The target is a phage tail fiber protein from Nocardiopsaceae, possibly a single domain of it. The binding site combines a helical stretch near its N-terminus with strands and loops from later in the chain.

Target sequence: MAFTNNLFHPMLSAAASTAVEASLHTAAPDGDGSDEVSGGEYERLPVSWESPAGGSIAATGELAFSTPAMTGDTEVTHVGLRDAEGNWLGPVPLAQAQPSPTPSVVTVEPLVLDMAAGVATARARVKKK

The starting design, an 83-residue minibinder: SSFAFFSIFFIIEIMLAILESAGIDELLDMDEEDAEEFLKERIREYLEEEDFDEAERSKLIDLVLKVMLKFIKELREERKESQ

This is the structural model for those sequences.
Amino acid sequence: MAFTNNLFHPMLSAAASTAVEASLHTAAPDGDGSDEVSGGEYERLPVSWESPAGGSIAATGELAFSTPAMTGDTEVTHVGLRDAEGNWLGPVPLAQAQPSPTPSVVTVEPLVLDMAAGVATARARVKKK
Amino acid sequence: SSFAFFSIFFIIEIMLAILESAGIDELLDMDEEDAEEFLKERIREYLEEEDFDEAERSKLIDLVLKVMLKFIKELREERKESQ
Repeated sequence: MAFTNNLFHPMLSAAASTAVEASLHTAAPDGDGSDEVSGGEYERLPVSWESPAGGSIAATGELAFSTPAMTGDTEVTHVGLRDAEGNWLGPVPLAQAQPSPTPSVVTVEPLVLDMAAGVATARARVKKK
Repeated sequence: SSFAFFSIFFIIEIMLAILESAGIDELLDMDEEDAEEFLKERIREYLEEEDFDEAERSKLIDLVLKVMLKFIKELREERKESQ
């Protein structure tokens, strides 16, 4: 007998709460968070987490990143997560890559860690500035 | 040396393995210093078979330990309120 379901949510909450900063990436990042968006008014954003439900935990609200004009075929493909000390915690792929040919706002909502399915998911949309 | 995988799910995998072997009630009954040392050693033992360099292993030990201590603290508080 491993553990009751009521232990799973505190575990998920404790683990997710280490992720406090989010970033955007233009390719699947390596272990140091490569291929991060840079330039313009782009800045990483703070992230916090709701209470777990149904084996999942979702980031509170939305993450609205300012993105610079990105040329060529470059698109935002992933959200990255880091802890309070700046350590890389890993990427979350976007359901659909987002271009930013002019300065834009890329909004990520929802951002979800689903422990029952063992996947992290994110959905983003883009609006021109 | 870099973390190439999503650490949060790996942290939970390690937590589950340690909790199955150690027993949750025993951990909750230890004082904080004893629990910290016990958990650190168990995490290190778990990671011995993984192919991390020393810097990666050290960071992961510290991260998993932080998460486990936070989890233990929350359970101690819940146990106190339930009794």

All structures and outcomes here are computed predictions, untested by experiment. Each mutant is built on the best design so far and compared with it, and mutations always refer to the binder.

## Position 19

How does L19→W alter the binder's recognition of the target? Predicted recognition worsens. In helix 1, leucine and tryptophan both lie against target F3 and M11, so the larger ring finds no new partner and may simply fit less well. Binder F71 gains contact with target L7, but the starting design stays.

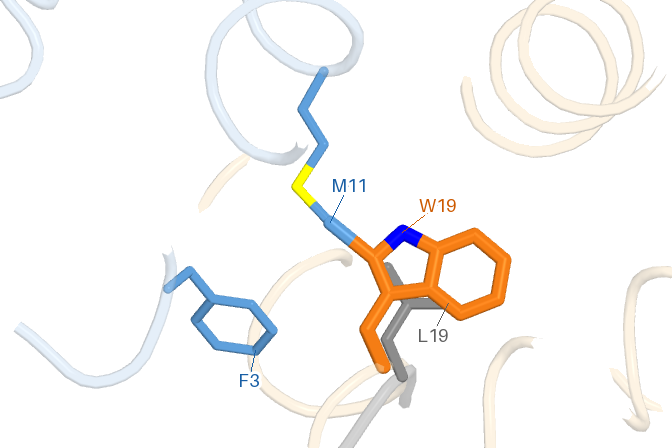
L19→W beside target F3 and M11, with the old side chain gray, the new one orange and target residues blue. Throughout, dashed lines are the polar contacts of just the one model drawn; the description keeps to bonds found in a majority of the models.

## Positions 4 and 66

Do A4→L and K66→F together push affinity up or down? Down, by prediction. Loop position 4 has no lasting target contact either way. In helix 4, K66 grazes the acidic target residues D83 and E85, whereas F66 rests on T18. Binder I24 gains target F3, but binder F6 loses target L81, L89 and G90. That loss may matter, though neither mutation can be blamed alone.

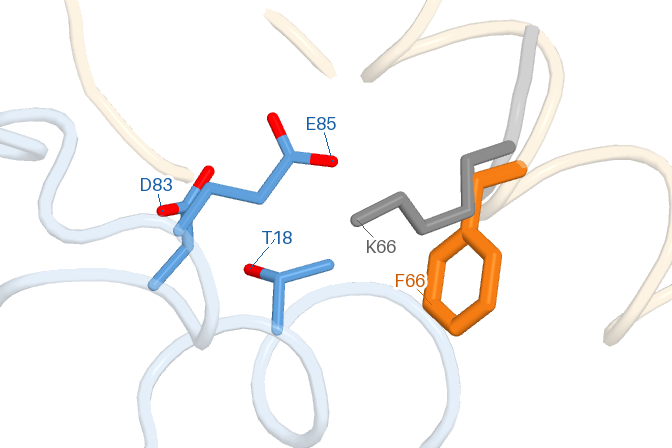
K66→F with target T18, D83 and E85.

## Position 75

Could L75→Q cost the binder some of its grip? No, the modelled grip tightens. L75, in helix 4, only brushes target L7, and Q75 brushes L7 and P10. Such faint contacts do not explain the gain, although a polar amide may suit a partly exposed rim better than leucine. This mutant becomes the best design so far.

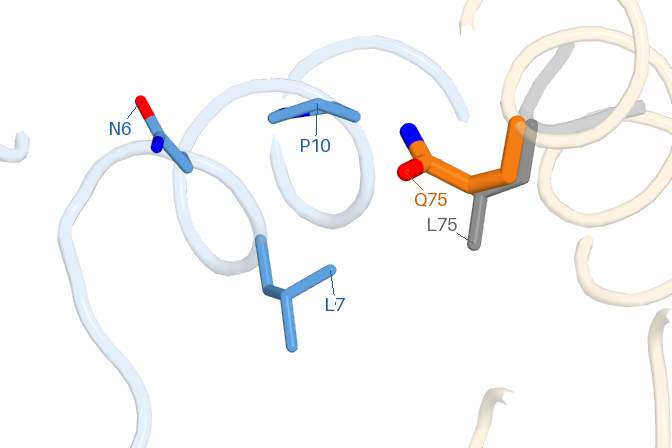
L75→Q near target N6, L7 and P10.

## Positions 5 and 6

Would F5→W with F6→W strengthen the grip? No, the pair is predicted to weaken it. Both sit in the N-terminal loop, where position 5 holds no consistent contact before or after. F6 lies on target L89, while W6 lies on W88 instead. Leaving the leucine may be costly, but neither mutation is tried separately, and both are dropped.

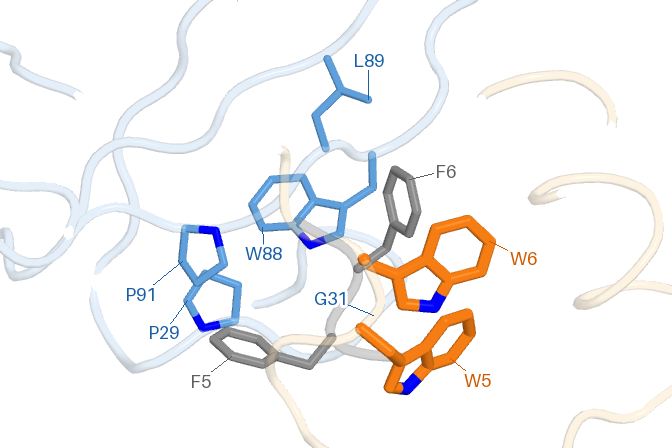
F5→W and F6→W with target P29, G31, W88, L89 and P91.

## Positions 4 and 5

Can the mutant with A4→N and F5→Y out-bind the best design so far? No, the prediction is roughly a tie. A4 only skims target G31, whereas N4 hydrogen-bonds to its backbone. Y5, like F5, stays unengaged, and binder K66 loses a salt bridge to target E85. The polar gain and loss may cancel, or both may matter little. Neither mutation is kept.

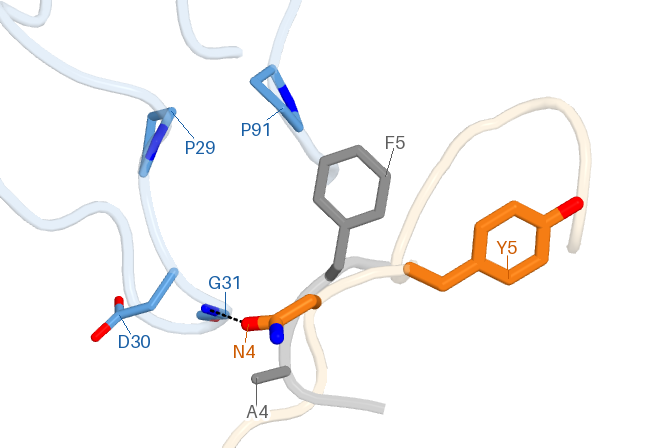
A4→N and F5→Y near target P29, D30, G31 and P91.

## Position 59

How would binding shift with K59→Y? It is expected to stay about level. K59, in helix 4, hardly reaches target N87, while Y59 leans on it and hydrogen-bonds to the W88 backbone. Binder F3 and F6 gain target G31 and W88 respectively, and binder I8 forms a backbone hydrogen bond with target L89. However, binder V67 loses target A14. The added contacts bring no clear benefit, and lysine stays.

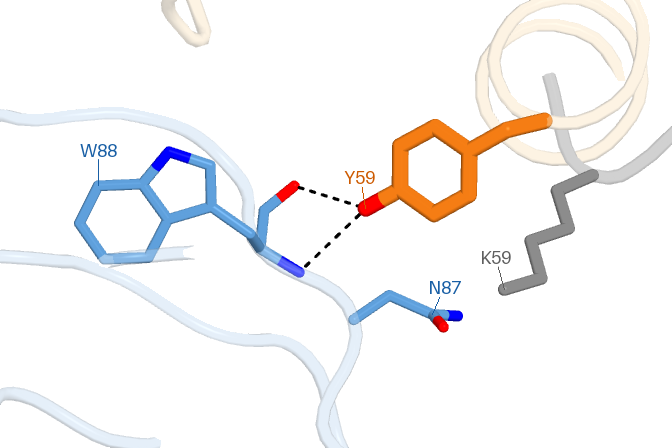
K59→Y beside target N87 and W88.

## Position 67

What does V67→L do to recognition? It worsens sharply in the prediction. V67, in helix 4, nestles against target A14 and A15, and with leucine the binder has no reliable placement. Small alanines let a helix approach closely, so the longer side chain probably lacks room. Valine stays.

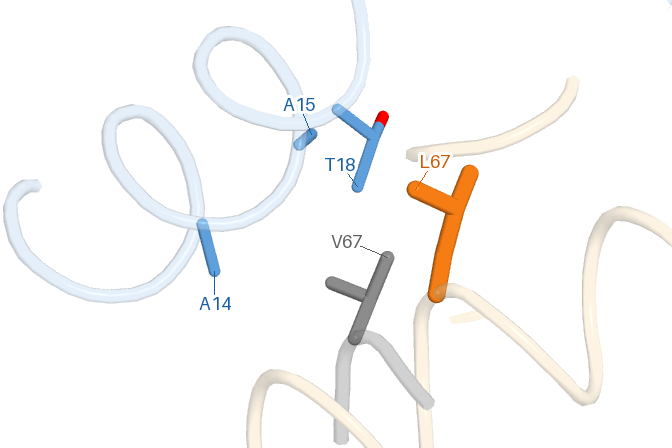
V67→L with target A14, A15 and T18.

## Positions 6 and 8

Is affinity pushed up or down by F6→M with I8→A? Predicted affinity falls steeply. Loop residue F6 covers target L89, and I8, in helix 1, sits against target A15 and L113. The mutant cannot be placed with confidence. Removing a ring and shortening a branched side chain plausibly strips away needed hydrophobic packing, though their shares are unknown. Both mutations are discarded.

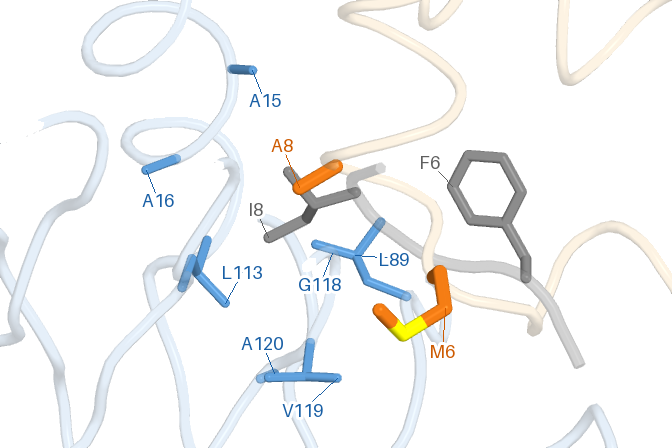
F6→M and I8→A with target A15, L89, L113 and G118 to A120.

## Positions 9 and 66

Could F9→A with K66→P loosen the grip? Yes, the computed grip is far looser. F9, in helix 1, spreads over target L113, D114, G118, V119 and A120, and K66 forms a salt bridge with target E85. Neither replacement keeps a stable contact. Alanine probably leaves the patch uncovered, and proline, lacking a backbone NH, may disrupt helix 4. Either could account for the drop, and neither is kept.

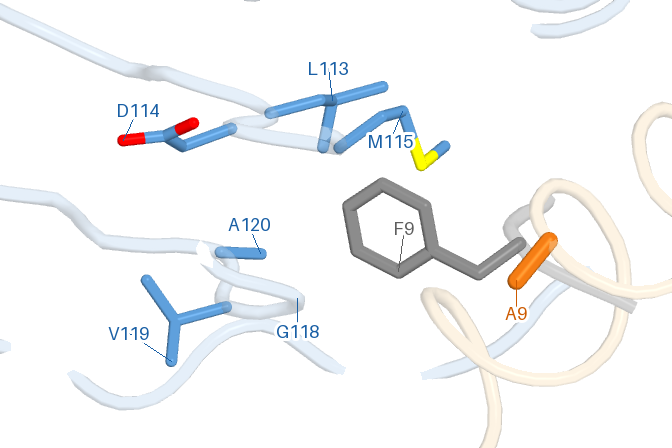
F9→A with target L113 to M115 and G118 to A120.

## Position 5

Would F5→L strengthen the hold on the target? No, predicted binding stays roughly where it was. Neither side chain settles on the target, which suggests that this loop position contributes little. F5 remains.

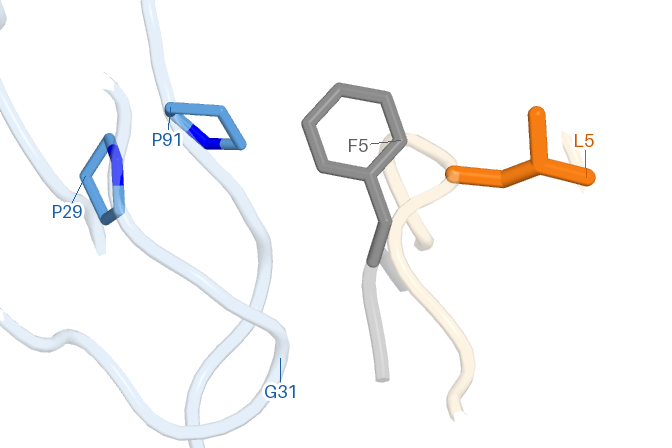
F5→L near target P29, G31 and P91.

## Positions 7 and 67

Can S7→M with V67→F out-bind the best design so far? No, it is predicted to fall far short. Loop residue S7 makes a backbone hydrogen bond with target L89, and V67 fits against target A14 and A15. The mutant has no dependable bound arrangement. Crowding at 67 would agree with the leucine result, but M7 may also contribute. Both are set aside.

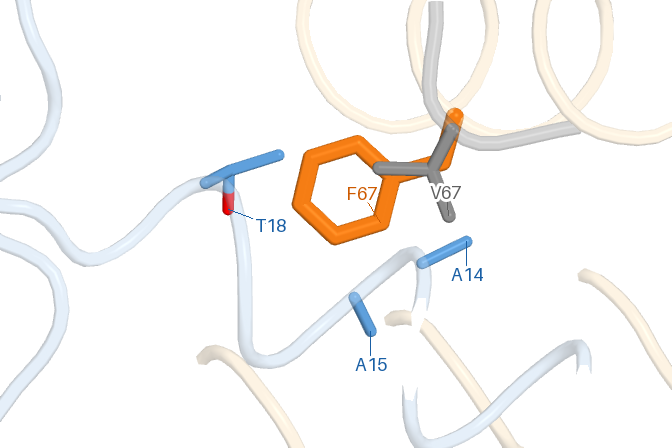
V67→F with target A14, A15 and T18.

## Position 20

How would binding respond to E20→K? The model suggests hardly any shift. E20, in helix 1, lightly touches target M1 and F3, while K20 rests on F3, presumably through its hydrocarbon stem. Charge seems unimportant at this edge, and glutamate stays.

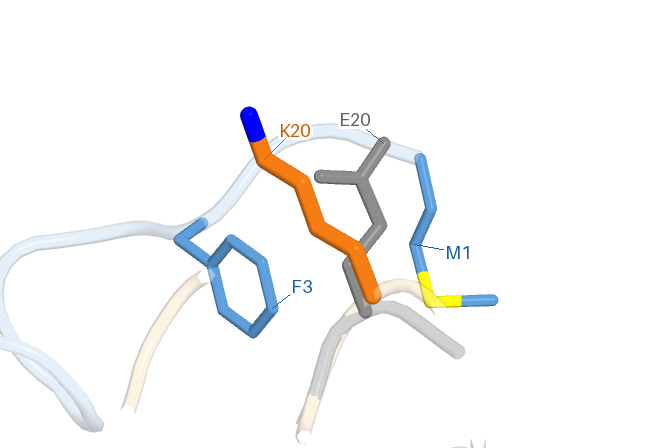
E20→K beside target M1 and F3.

## Positions 9 and 12

How do F9→M and I12→L together alter recognition? Predicted recognition improves. In helix 1, M9 keeps phenylalanine's contacts with target L113, G118, V119 and A120, giving up D114. Binder L12 retains isoleucine's partners, target L12, A15 and M115, and adds M11. Flexible methionine and a differently branched leucine may fit this nonpolar surface better, though the credit cannot be divided.

Binder F3, F6 and I8 also gain the contacts seen with K59→Y, which brought no clear benefit there. The double mutant becomes the best design so far.

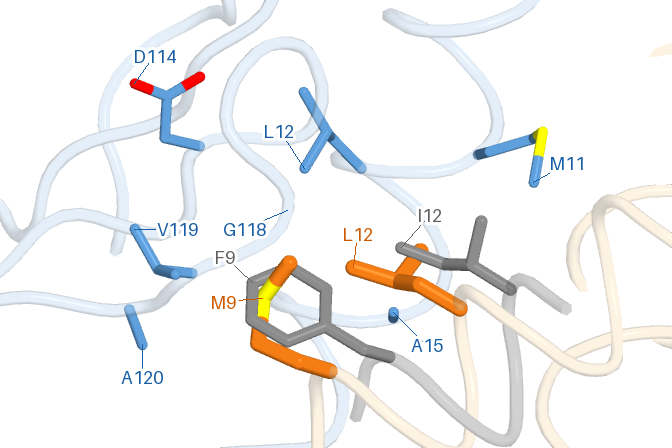
F9→M and I12→L with target M11, L12, A15, D114 and G118 to A120.

## Positions 63 and 71

Which way do L63→Q and F71→W move affinity? Down, in the model. Both lie in helix 4. L63 rests on target N87 and L89, whereas Q63 hydrogen-bonds to the W88 backbone. W71 keeps target P10 and M11 but loses the L7 contact of F71. Although binder L16 gains target M115, the new contacts apparently fail to repay the lost packing. The pair is not kept.

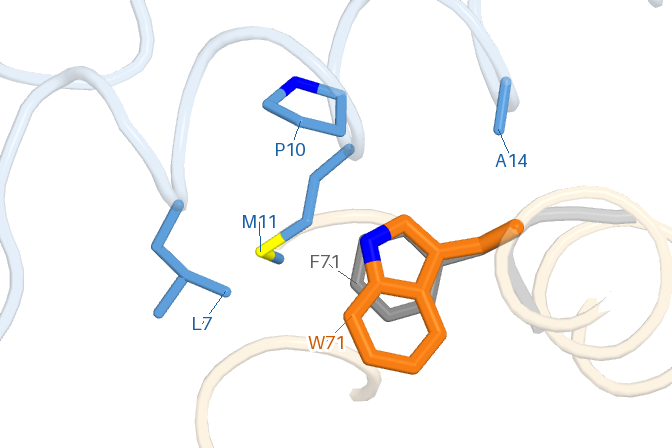
F71→W with target L7, P10, M11 and A14.

## Position 53

Might D53→T cost some grip? No, the predicted grip stays much as before. This loop position is away from the target with either residue, so removing its charge has little to act on. D53 remains.

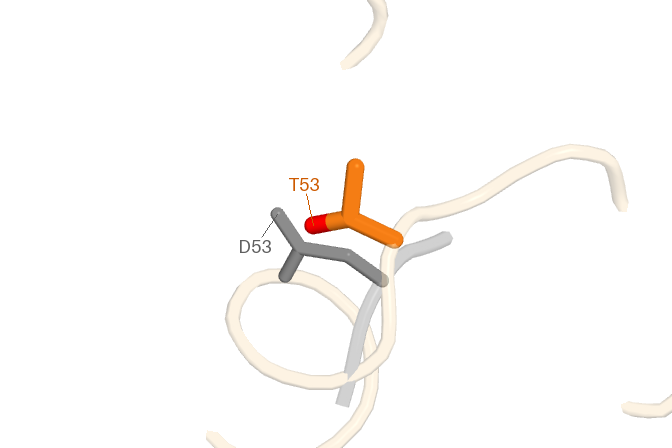
D53→T, with no target residue close enough to draw.

## Position 32

Would E32→D strengthen binding? No, computed binding is about the same. The mutation shortens an acidic side chain in helix 3, and neither version engages the target. E32 remains.

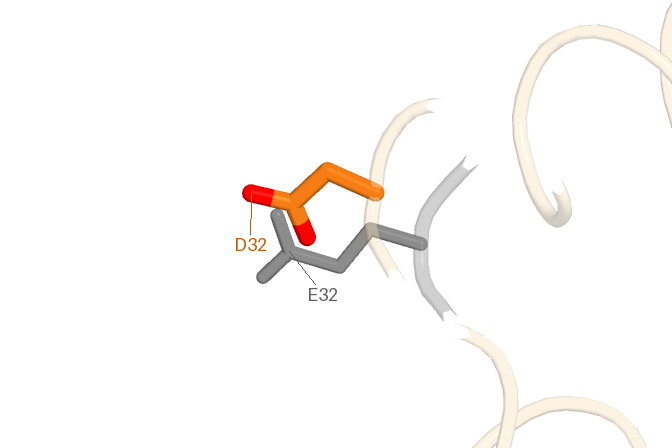
E32→D, with no target residue near enough to show.

## What the target wants

The best design overall carries L75→Q, F9→M and I12→L. It is predicted to bind far better than the start, with a confidently modelled interface.

Its sequence: SSFAFFSIMFILEIMLAILESAGIDELLDMDEEDAEEFLKERIREYLEEEDFDEAERSKLIDLVLKVMLKFIKEQREERKESQ

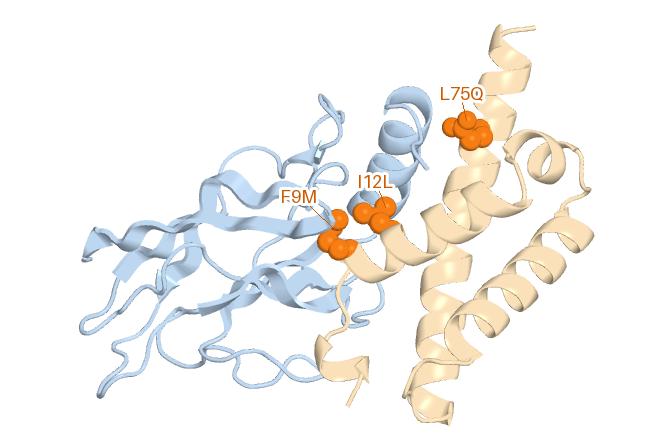
The whole final complex, with the target pale blue, the binder pale orange and side chains that differ from the start as orange spheres.

The predictions favor a largely hydrophobic interface carried by helices 1 and 4 and the N-terminal loop. In helix 1, they favor I8 against target A15 and L113, with M9 and L12 as a pair: methionine over target L113 and G118 to A120, leucine against target M11, L12, A15 and M115. Binder M15, L16 and L19 extend the cover over target M11.

In helix 4, they favor compact valine at 67 against target A14 and A15, and glutamine over leucine at 75, beside target P10. Evidence from paired mutations also supports keeping binder F6 and L63 on target L89, and F71 on target L7, P10 and M11. Binder K59, K66 and K70 make polar contacts with target D32, D83 and S17 respectively, though K59 can be replaced with little predicted effect.

The predictions argue against larger side chains at 19 and 67 and, less directly, against alanine at 8 or 9 and proline at 66. The mutations tried at 20, 32 and 53, and leucine at 5, make little difference. Close nonpolar fit appears to count for more than added bulk or an extra hydrogen bond.